The target is a PF09148 domain protein from Lachnospiraceae, possibly a single domain of a longer chain. Its binding site spans strands and loops, mixing aromatic and aliphatic side chains with acidic ones.

Target sequence: MNLKIINICTFGYDRFVDAEMEDKNKIIVHFTEYDEYIDNDKKSELKFVGSIIKGKIRIDLVTGSYVKNGELMFEQPHRHSSHIRATVEVKRIVDEFSLYAKTNICDEEILVEFESNVKYGINDRIYVVGSLEFDIISSIKE

The starting design was a 73-residue minibinder: QAQRLLRQPIRSLRELSALVPGFRALEIFPDADAREWVIRFRLPGDDAVQVVRRPTKDDAIQEVARLVERHLN

Computed backbone of the complex, before any changes:
């Protein structure tokens, strides 16, 4: 997916991006910029407002989850934070720590990674609490 | 179990959960405004929610591990 950077917060190697998806819906993602360390209020030279980044989203660092019947939904209640709460539908089990789910975020099934063992079944609707992460494939726009 | 916490760094909350019965990780997320990673958790046998804030995810996890180790001793 392509994300347009609307706002970016930086500290160390961490980047927190308020992004616009192609359908104009907004999400906040985290990624690590291994090539650029920022220790002050300096701005990134590699990725900045107006840049387009291409990659895949996943929900990682899931510490809370349970079966919850209901509509697919998500919310990001914290400002400039990748923290996410979502109801998703399990589509493929990878192992006891990860699965692919259908979400209301995008059309593609996304990877969900847990911080403890889980035992969900295919087509379960589950509520998850974690972080919305972005795995960058390439930076495209100048 | 506590002796293993003393001898090697903990790399994830999953690893800590596997080693310490009763430990519960509640949330881990970045707070960009504060430039910190936040972990909310419960110690074994304690209903109170504990909070750790550190500049990196790894530092936050290490601090949680330290607090759990202290609690078990």
């Amino acid at each position: 997916m392509n994300l347009k950077i609307i706002n970016i917060c930086t500290f160390g190697y961490d980047r927190f991006v308020d992004a616009e998806m192609e359908d104009k819906n907004k999400i906040i993602v985290h990624f690590t910029e291994y090539d650029e360390y920022i220790d002050n209020d300096k701005k990134s030279e590699l990725k900045f407002v107006g840049s387009i980044i291409k990659g895949k989203i996943r929900i990682d660092l899931v510490t809370g989850s349970y079966v919850k019947n209901g509509e697919l939904m998500f919310e990001q209640p914290h400002r400039h934070s990748s923290h996410i709460r979502a109801t998703v539908e399990v589509k493929r089990i990878v192992d006891e720590f990860s699965l692919y789910a259908k979400t209301n975020i995008c059309d593609e099934e996304i990877l969900v990674e847990f911080e403890s063992n889980v035992k969900y079944g295919i087509n379960d609707r589950i509520y998850v609490v974690g972080s919305l992460e972005f795995d960058i494939i390439s930076s495209i726009k100048e | 179990q506590a002796q293993r916490l003393l001898r090697q760094p903990i790399r994830s909350l999953r690893e800590l959960s596997a080693l310490v019965p009763g430990f519960r990780a509640l949330e881990i997320f970045p707070d960009a405004d504060a430039r910190e990673w936040v972990i909310r958790f419960r110690l074994p046998g304690d209903d109170a929610v504990q909070v750790v804030r550190r500049p990196t995810k790894d530092d936050a996890i290490q601090e949680v591990a330290r607090l759990v180790e202290r609690h078990l001793n």

Each round made one or more substitutions in the current lead, the best binder design up to that point. All structures and binding effects described here were computed, and none was measured.

## Round 1: R35P

The R35P substitution reduced predicted affinity for the target. Arg35, in the binder's second strand, had rested against target Phe11, and with proline no reliable binding pose emerged. Proline probably both removed that packing and disturbed the strand.

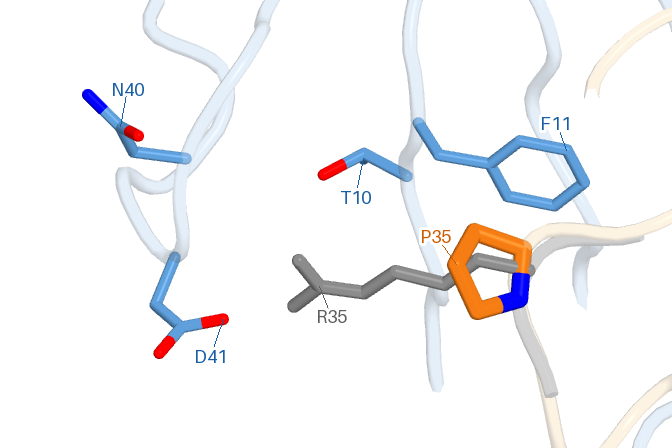
R35P overlaid on the earlier pose, with the old side chain gray, the new one orange and target Thr10, Phe11, Asn40 and Asp41 blue. Only one of the repeated predictions is pictured each time, with dashes for its possible hydrogen bonds; the text follows the consensus of the predictions, so the two can differ.

## Round 2: A32S

For A32S, the prediction was weaker binding than the current lead. Binder loop residue Ala32 had nestled against target Cys9, Phe16 and His80, whereas the serine variant could not be placed with confidence. In this snug arrangement, a polar hydroxyl may have been hard to accommodate.

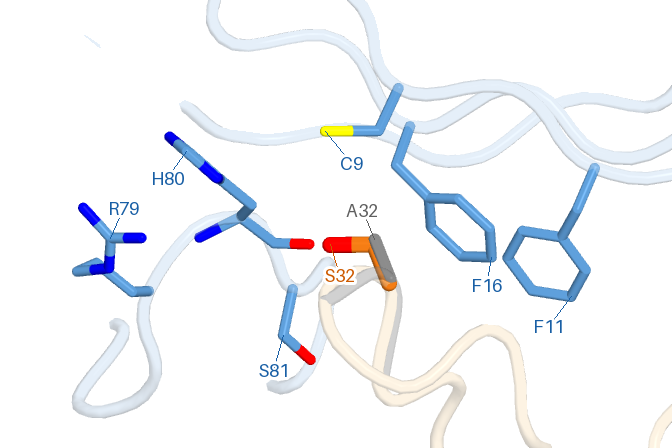
A32S overlaid on the earlier pose, near target residues including Cys9, Phe16 and His80.

## Round 3: P30F

In terms of predicted binding, P30F was an improvement, and it became the current lead. Pro30, in the binder's first strand, had touched target Phe16 and made a backbone hydrogen bond to target Ser81. Phenylalanine kept both and also reached target Phe11. The broader aromatic packing plausibly outweighed a lost contact between binder Trp37 and target Leu61.

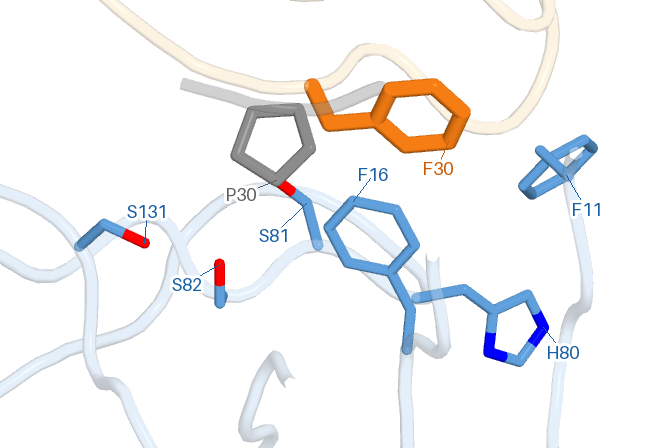
P30F among target residues including Phe11, Phe16 and Ser81.

## Round 4: S12H, L13V and A25V

Together, the S12H, L13V and A25V substitutions greatly enhanced predicted affinity, and all were carried forward. Binder loop position 12 only grazed target Glu115, before and after. In the second helix, Leu13's packing against that glutamate gave way to a backbone hydrogen bond from Val13. In the first strand, Val25 kept alanine's contact with target Thr63 and added Glu115.

The binder also shifted. Its Arg14 gained salt bridges to target Asp60, Glu113 and Glu115 while losing a hydrogen bond to the backbone of target Phe114, and its Phe29 left target His78 and His83. The new charge pairing may explain the gain, but no single substitution can be credited.

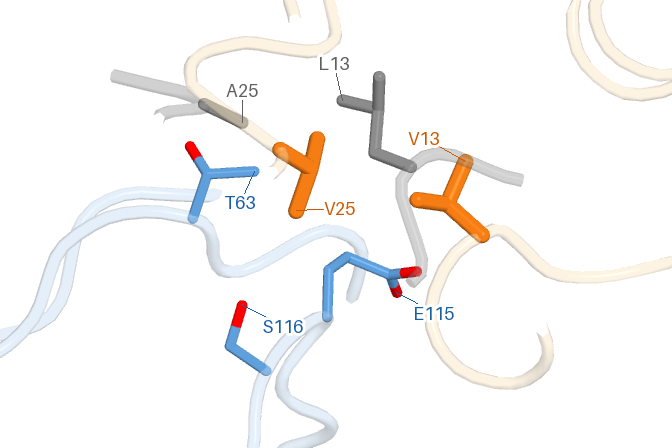
A25V and L13V beside target Thr63, Glu115 and Ser116.

## Round 5: I28N

The computed call on I28N was weakened binding relative to the current lead. Ile28, in the binder's first strand, had lain against target Leu61, Thr63 and Glu115. Asparagine kept Leu61 and hydrogen-bonded to Glu115, but binder Val13 and Arg14 lost their backbone bonds to that glutamate, and binder Val25 lost Thr63. A new hydrogen bond from binder Asp58 to target Tyr34 apparently could not compensate.

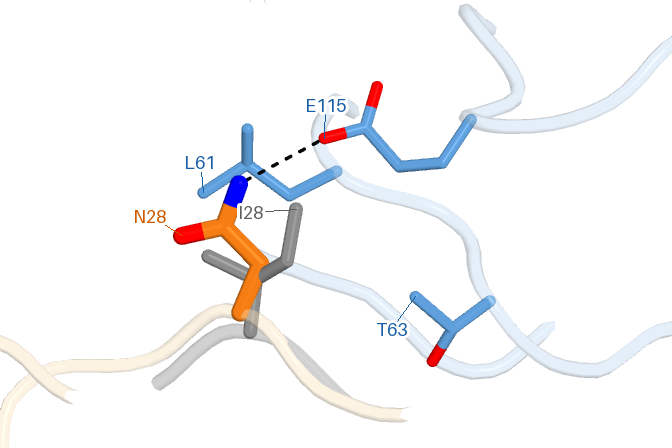
I28N beside target Leu61, Thr63 and Glu115.

## Round 6: S17K

In modelled binding, S17K was a large step backward. Ser17, in the binder's second helix, had hydrogen-bonded to the backbone of target Glu115, and the lysine variant found no convincing pose. Despite the acidic neighbourhood, lysine was probably too long to replace that close interaction.

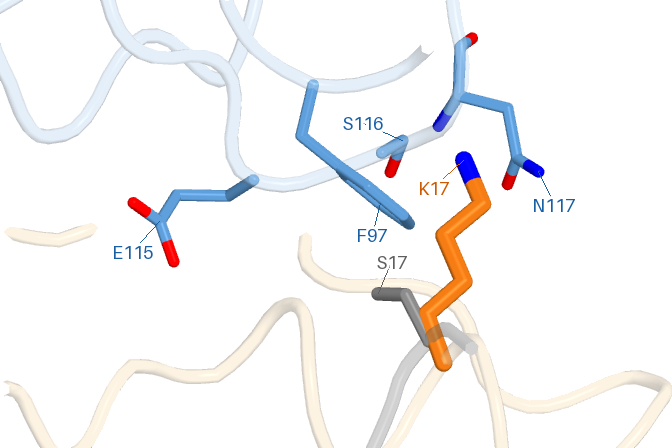
S17K overlaid on the earlier pose, with target Phe97, Glu115, Ser116 and Asn117.

## Round 7: D46S

The D46S substitution was about neutral for predicted affinity and was not kept. Neither residue at this binder loop position made lasting contact with the target, which may be why removing the charge mattered little.

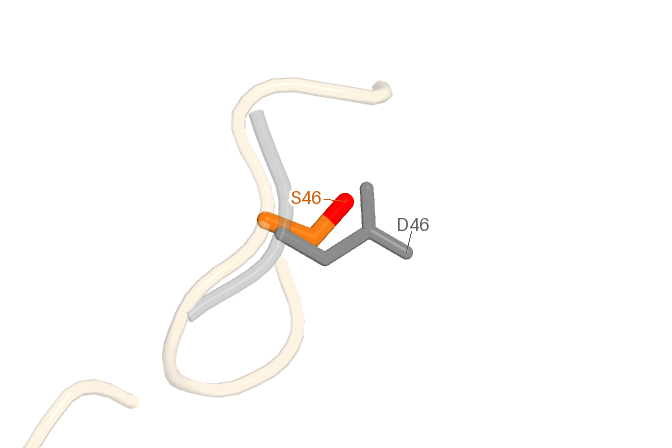
D46S, with no target residue close enough to draw.

## Round 8: F30E

For F30E, the prediction was far weaker binding than the current lead. Binder Phe30 had packed against target Phe11 and Phe16, and glutamate left no dependable pose. A charged carboxylate is costly to take out of water, and these aromatic rings probably offered little in return.

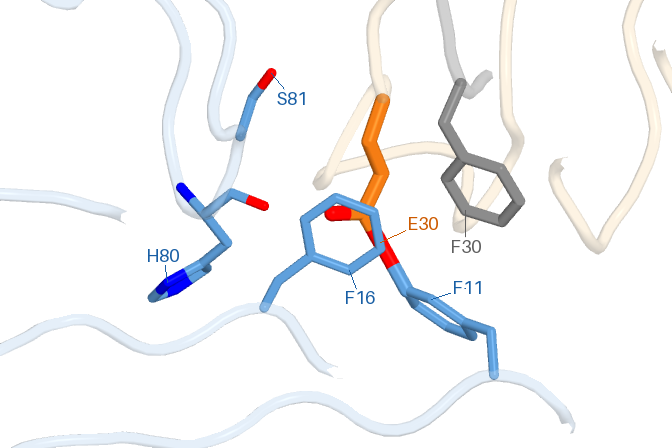
F30E with target Phe11, Phe16, His80 and Ser81.

## Round 9: I28P

In terms of predicted binding, I28P was a major setback. Binder Ile28 had bridged target Leu61, Thr63 and Glu115, but the proline variant could not be positioned reliably. Proline lacks both isoleucine's reach and a backbone NH, so the packing and the strand may each have suffered.

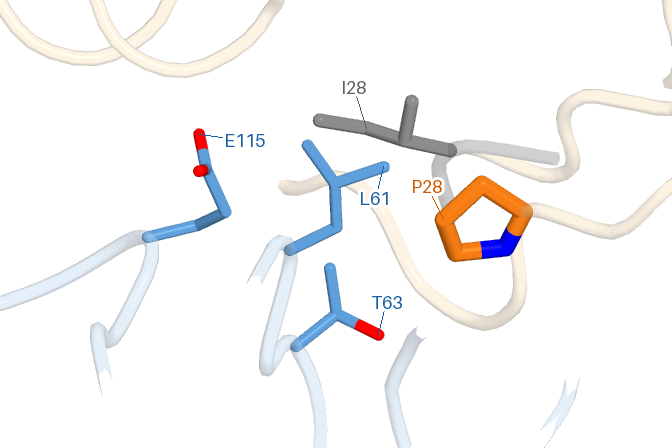
I28P with target Leu61, Thr63 and Glu115.

## Round 10: E15Q

The E15Q substitution enhanced predicted affinity and joined the current lead. Position 15, in the binder's second helix, had no persistent target contact before or after, so contacts do not explain the gain. One possibility is that removing a negative charge eased longer-range repulsion from the acidic site.

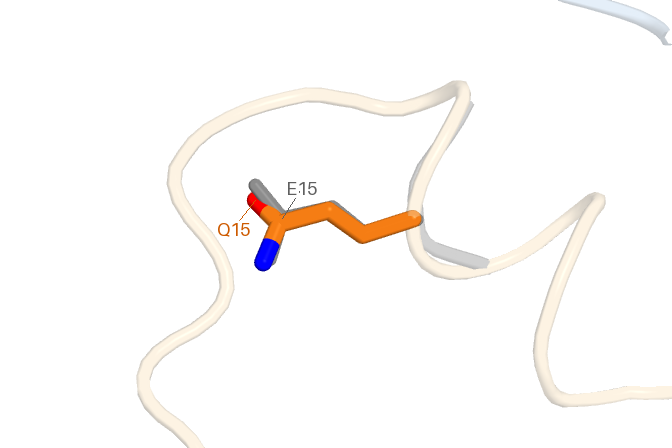
E15Q, with no target residue near enough to show.

## Round 11: A32S

Made in the updated lead, A32S drew a computed call of essentially unchanged binding, and alanine stayed. Binder Ala32 now only brushed target Phe11, and serine packed against that ring. The loop no longer sat as it had in round 2, which may be why the same substitution was now tolerated.

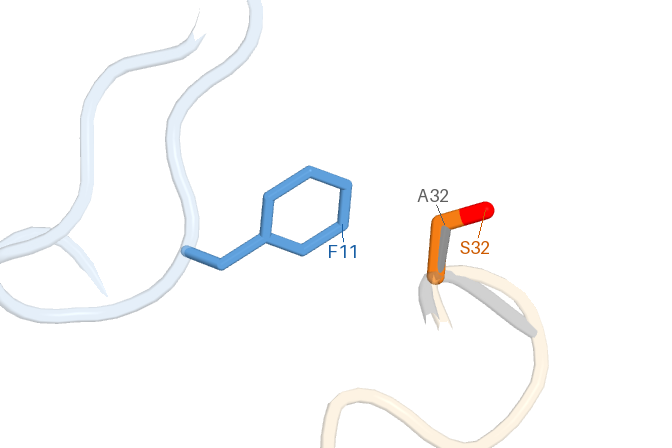
A32S beside target Phe11.

## Round 12: S17A

In modelled binding, S17A fell far behind the current lead. Binder Ser17 had touched target Phe97 and hydrogen-bonded to the backbone of target Glu115, whereas alanine merely skimmed Glu115. Binder Val13 also lost its backbone bond to Glu115, and binder Ala18 its contact with Phe97. One hydroxyl seems to have helped seat this whole stretch of helix.

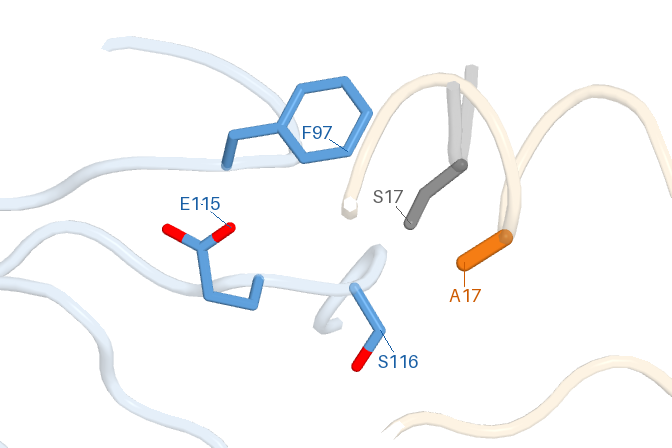
S17A with target Phe97, Glu115 and Ser116.

## Round 13: V25A

The V25A substitution was roughly neutral for predicted affinity, so valine remained. Alanine at this binder strand position scarcely reached target Thr63 and Glu115, where valine had packed, and binder Val13 lost its backbone bond to Glu115. This reversal suggests that Val25 was not needed to sustain the gain from round 4.

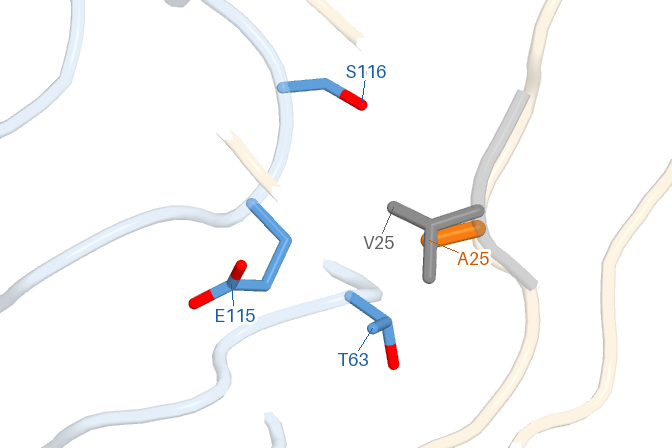
V25A with target Thr63, Glu115 and Ser116.

## Round 14: F30D

For F30D, the computed verdict was greatly weakened binding. Aspartate replaced the binder ring that had lain against target Phe11 and Phe16, and no trustworthy pose resulted. As with glutamate, an acid appeared to be a poor partner for this nonpolar patch.

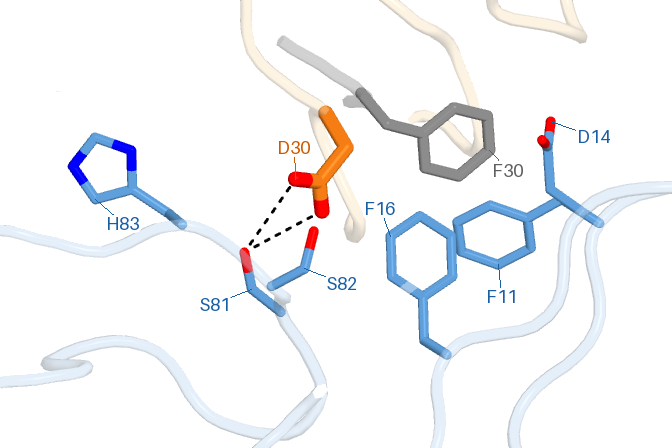
F30D among target residues including Phe11, Asp14 and Phe16.

## Round 15: P55H

In terms of predicted binding, P55H was neither a gain nor a loss, and it was not adopted. Proline and histidine in this binder loop each made only glancing contact with target Asp14, consistent with a tolerant position at the rim.

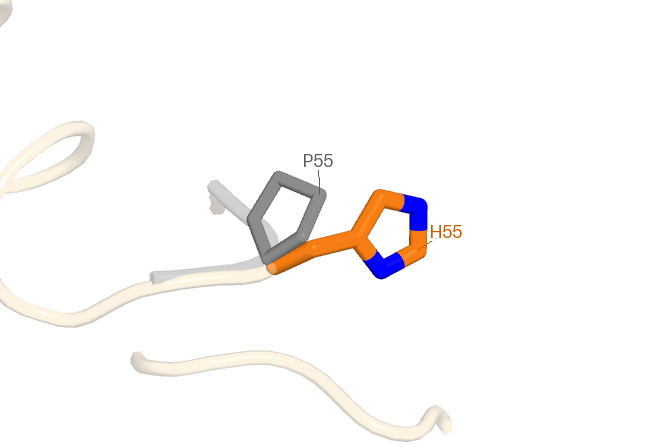
P55H, with no target residue within drawing range.

## Round 16: R14I

The R14I substitution sharply reduced predicted affinity. From the binder's second helix, Arg14 had formed salt bridges with target Asp60, Glu113 and Glu115, leaned on Phe97 and Glu115, and made a backbone hydrogen bond to Glu115. Isoleucine yielded no credible pose, probably because it had neither the charge nor the length to engage the acidic cluster.

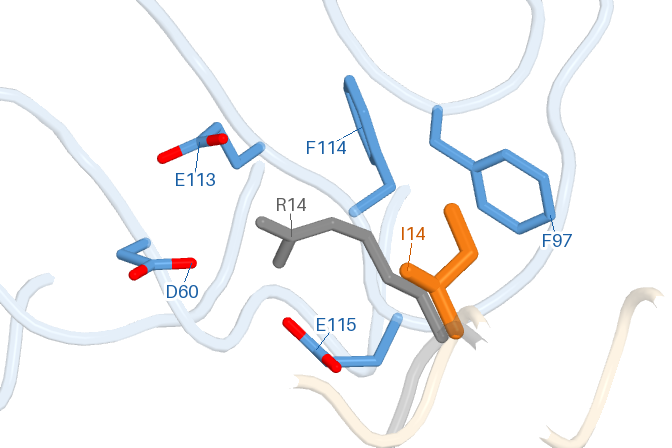
R14I overlaid on the earlier pose, with target Asp60, Phe97, Glu113, Phe114 and Glu115.

## Round 17: K57P

The prediction for K57P was much weaker binding than the current lead. Binder loop residue Lys57 had rested on target Leu61, and the proline variant had no well-defined placement. Lost packing or a constrained loop could be responsible, though that contact alone hardly explains so large a drop.

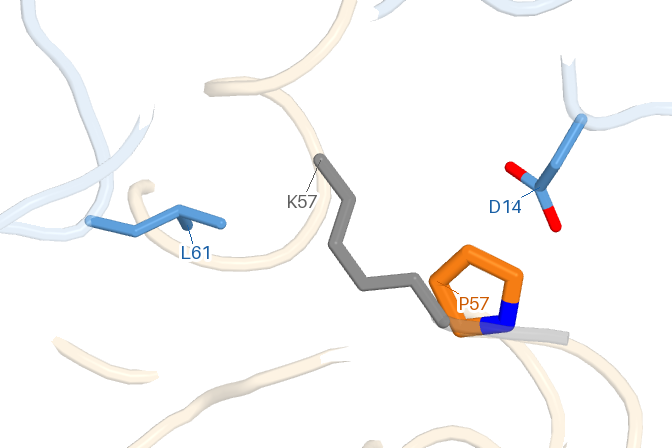
K57P overlaid on the earlier pose, with target Asp14 and Leu61.

## Round 18: W37H

In modelled binding, W37H was a long step backward. Trp37, in the binder's second strand, had hydrogen-bonded to target Asp14 and packed against Asp14, His30 and Leu61. With histidine, the complex could not be modelled confidently. Histidine can also donate a hydrogen bond, so tryptophan's reach and broad surface were probably what mattered.

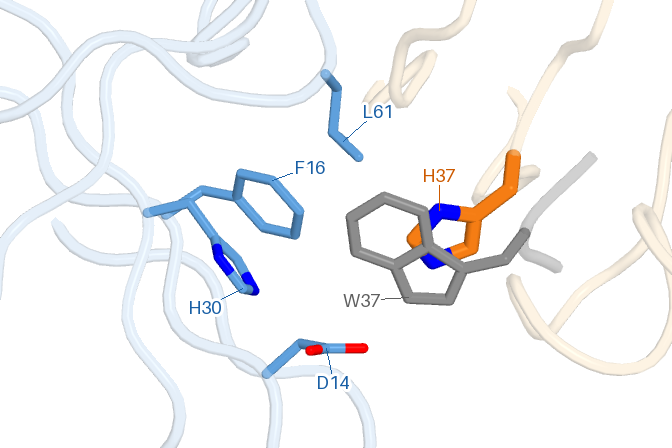
W37H with target Asp14, Phe16, His30 and Leu61.

## The final design

The best design was the lead from round 10, carrying S12H, L13V, E15Q, A25V and P30F. Its predicted binding was far better than that of the starting design, and its interface was modelled with confidence.

Final sequence: QAQRLLRQPIRHVRQLSALVPGFRVLEIFFDADAREWVIRFRLPGDDAVQVVRRPTKDDAIQEVARLVERHLN

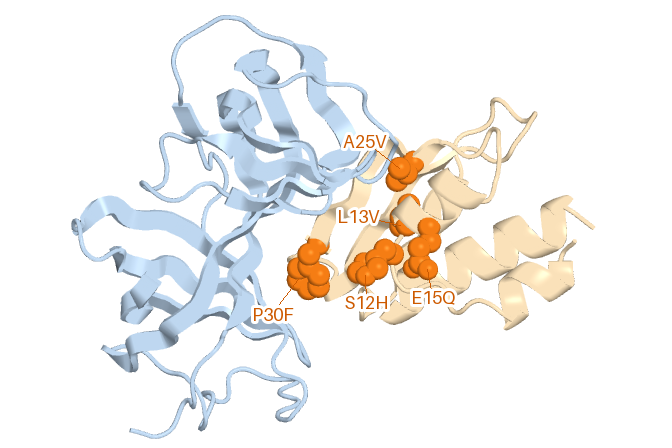
The final complex, with the target pale blue, the binder pale orange and side chains that differ from the start as orange spheres.

## What this target wants

The predictions favor large aromatic side chains on the binder's strands: phenylalanine at 30 against target Phe11 and Phe16, and tryptophan at 37 against target Asp14, His30 and Leu61. At binder position 28, they favor a branched hydrophobic residue such as isoleucine, covering target Leu61 and Thr63.

On the binder's second helix, they favor arginine at 14 to pair with target Asp60, Glu113 and Glu115, and serine at 17 to hydrogen-bond to the Glu115 backbone. Neutral glutamine was preferred to glutamate at 15. Binder Arg35 and Lys57 added packing, although only proline was tried in their place. Binder positions 25, 46 and 55 tolerated the substitutions tried, while tolerance at 32 depended on the surrounding design.

The changes to avoid in the binder, according to these predictions, are acids at 30, asparagine at 28, a smaller ring at 37, loss of the arginine at 14 or the serine at 17, and proline at 28, 35 or 57.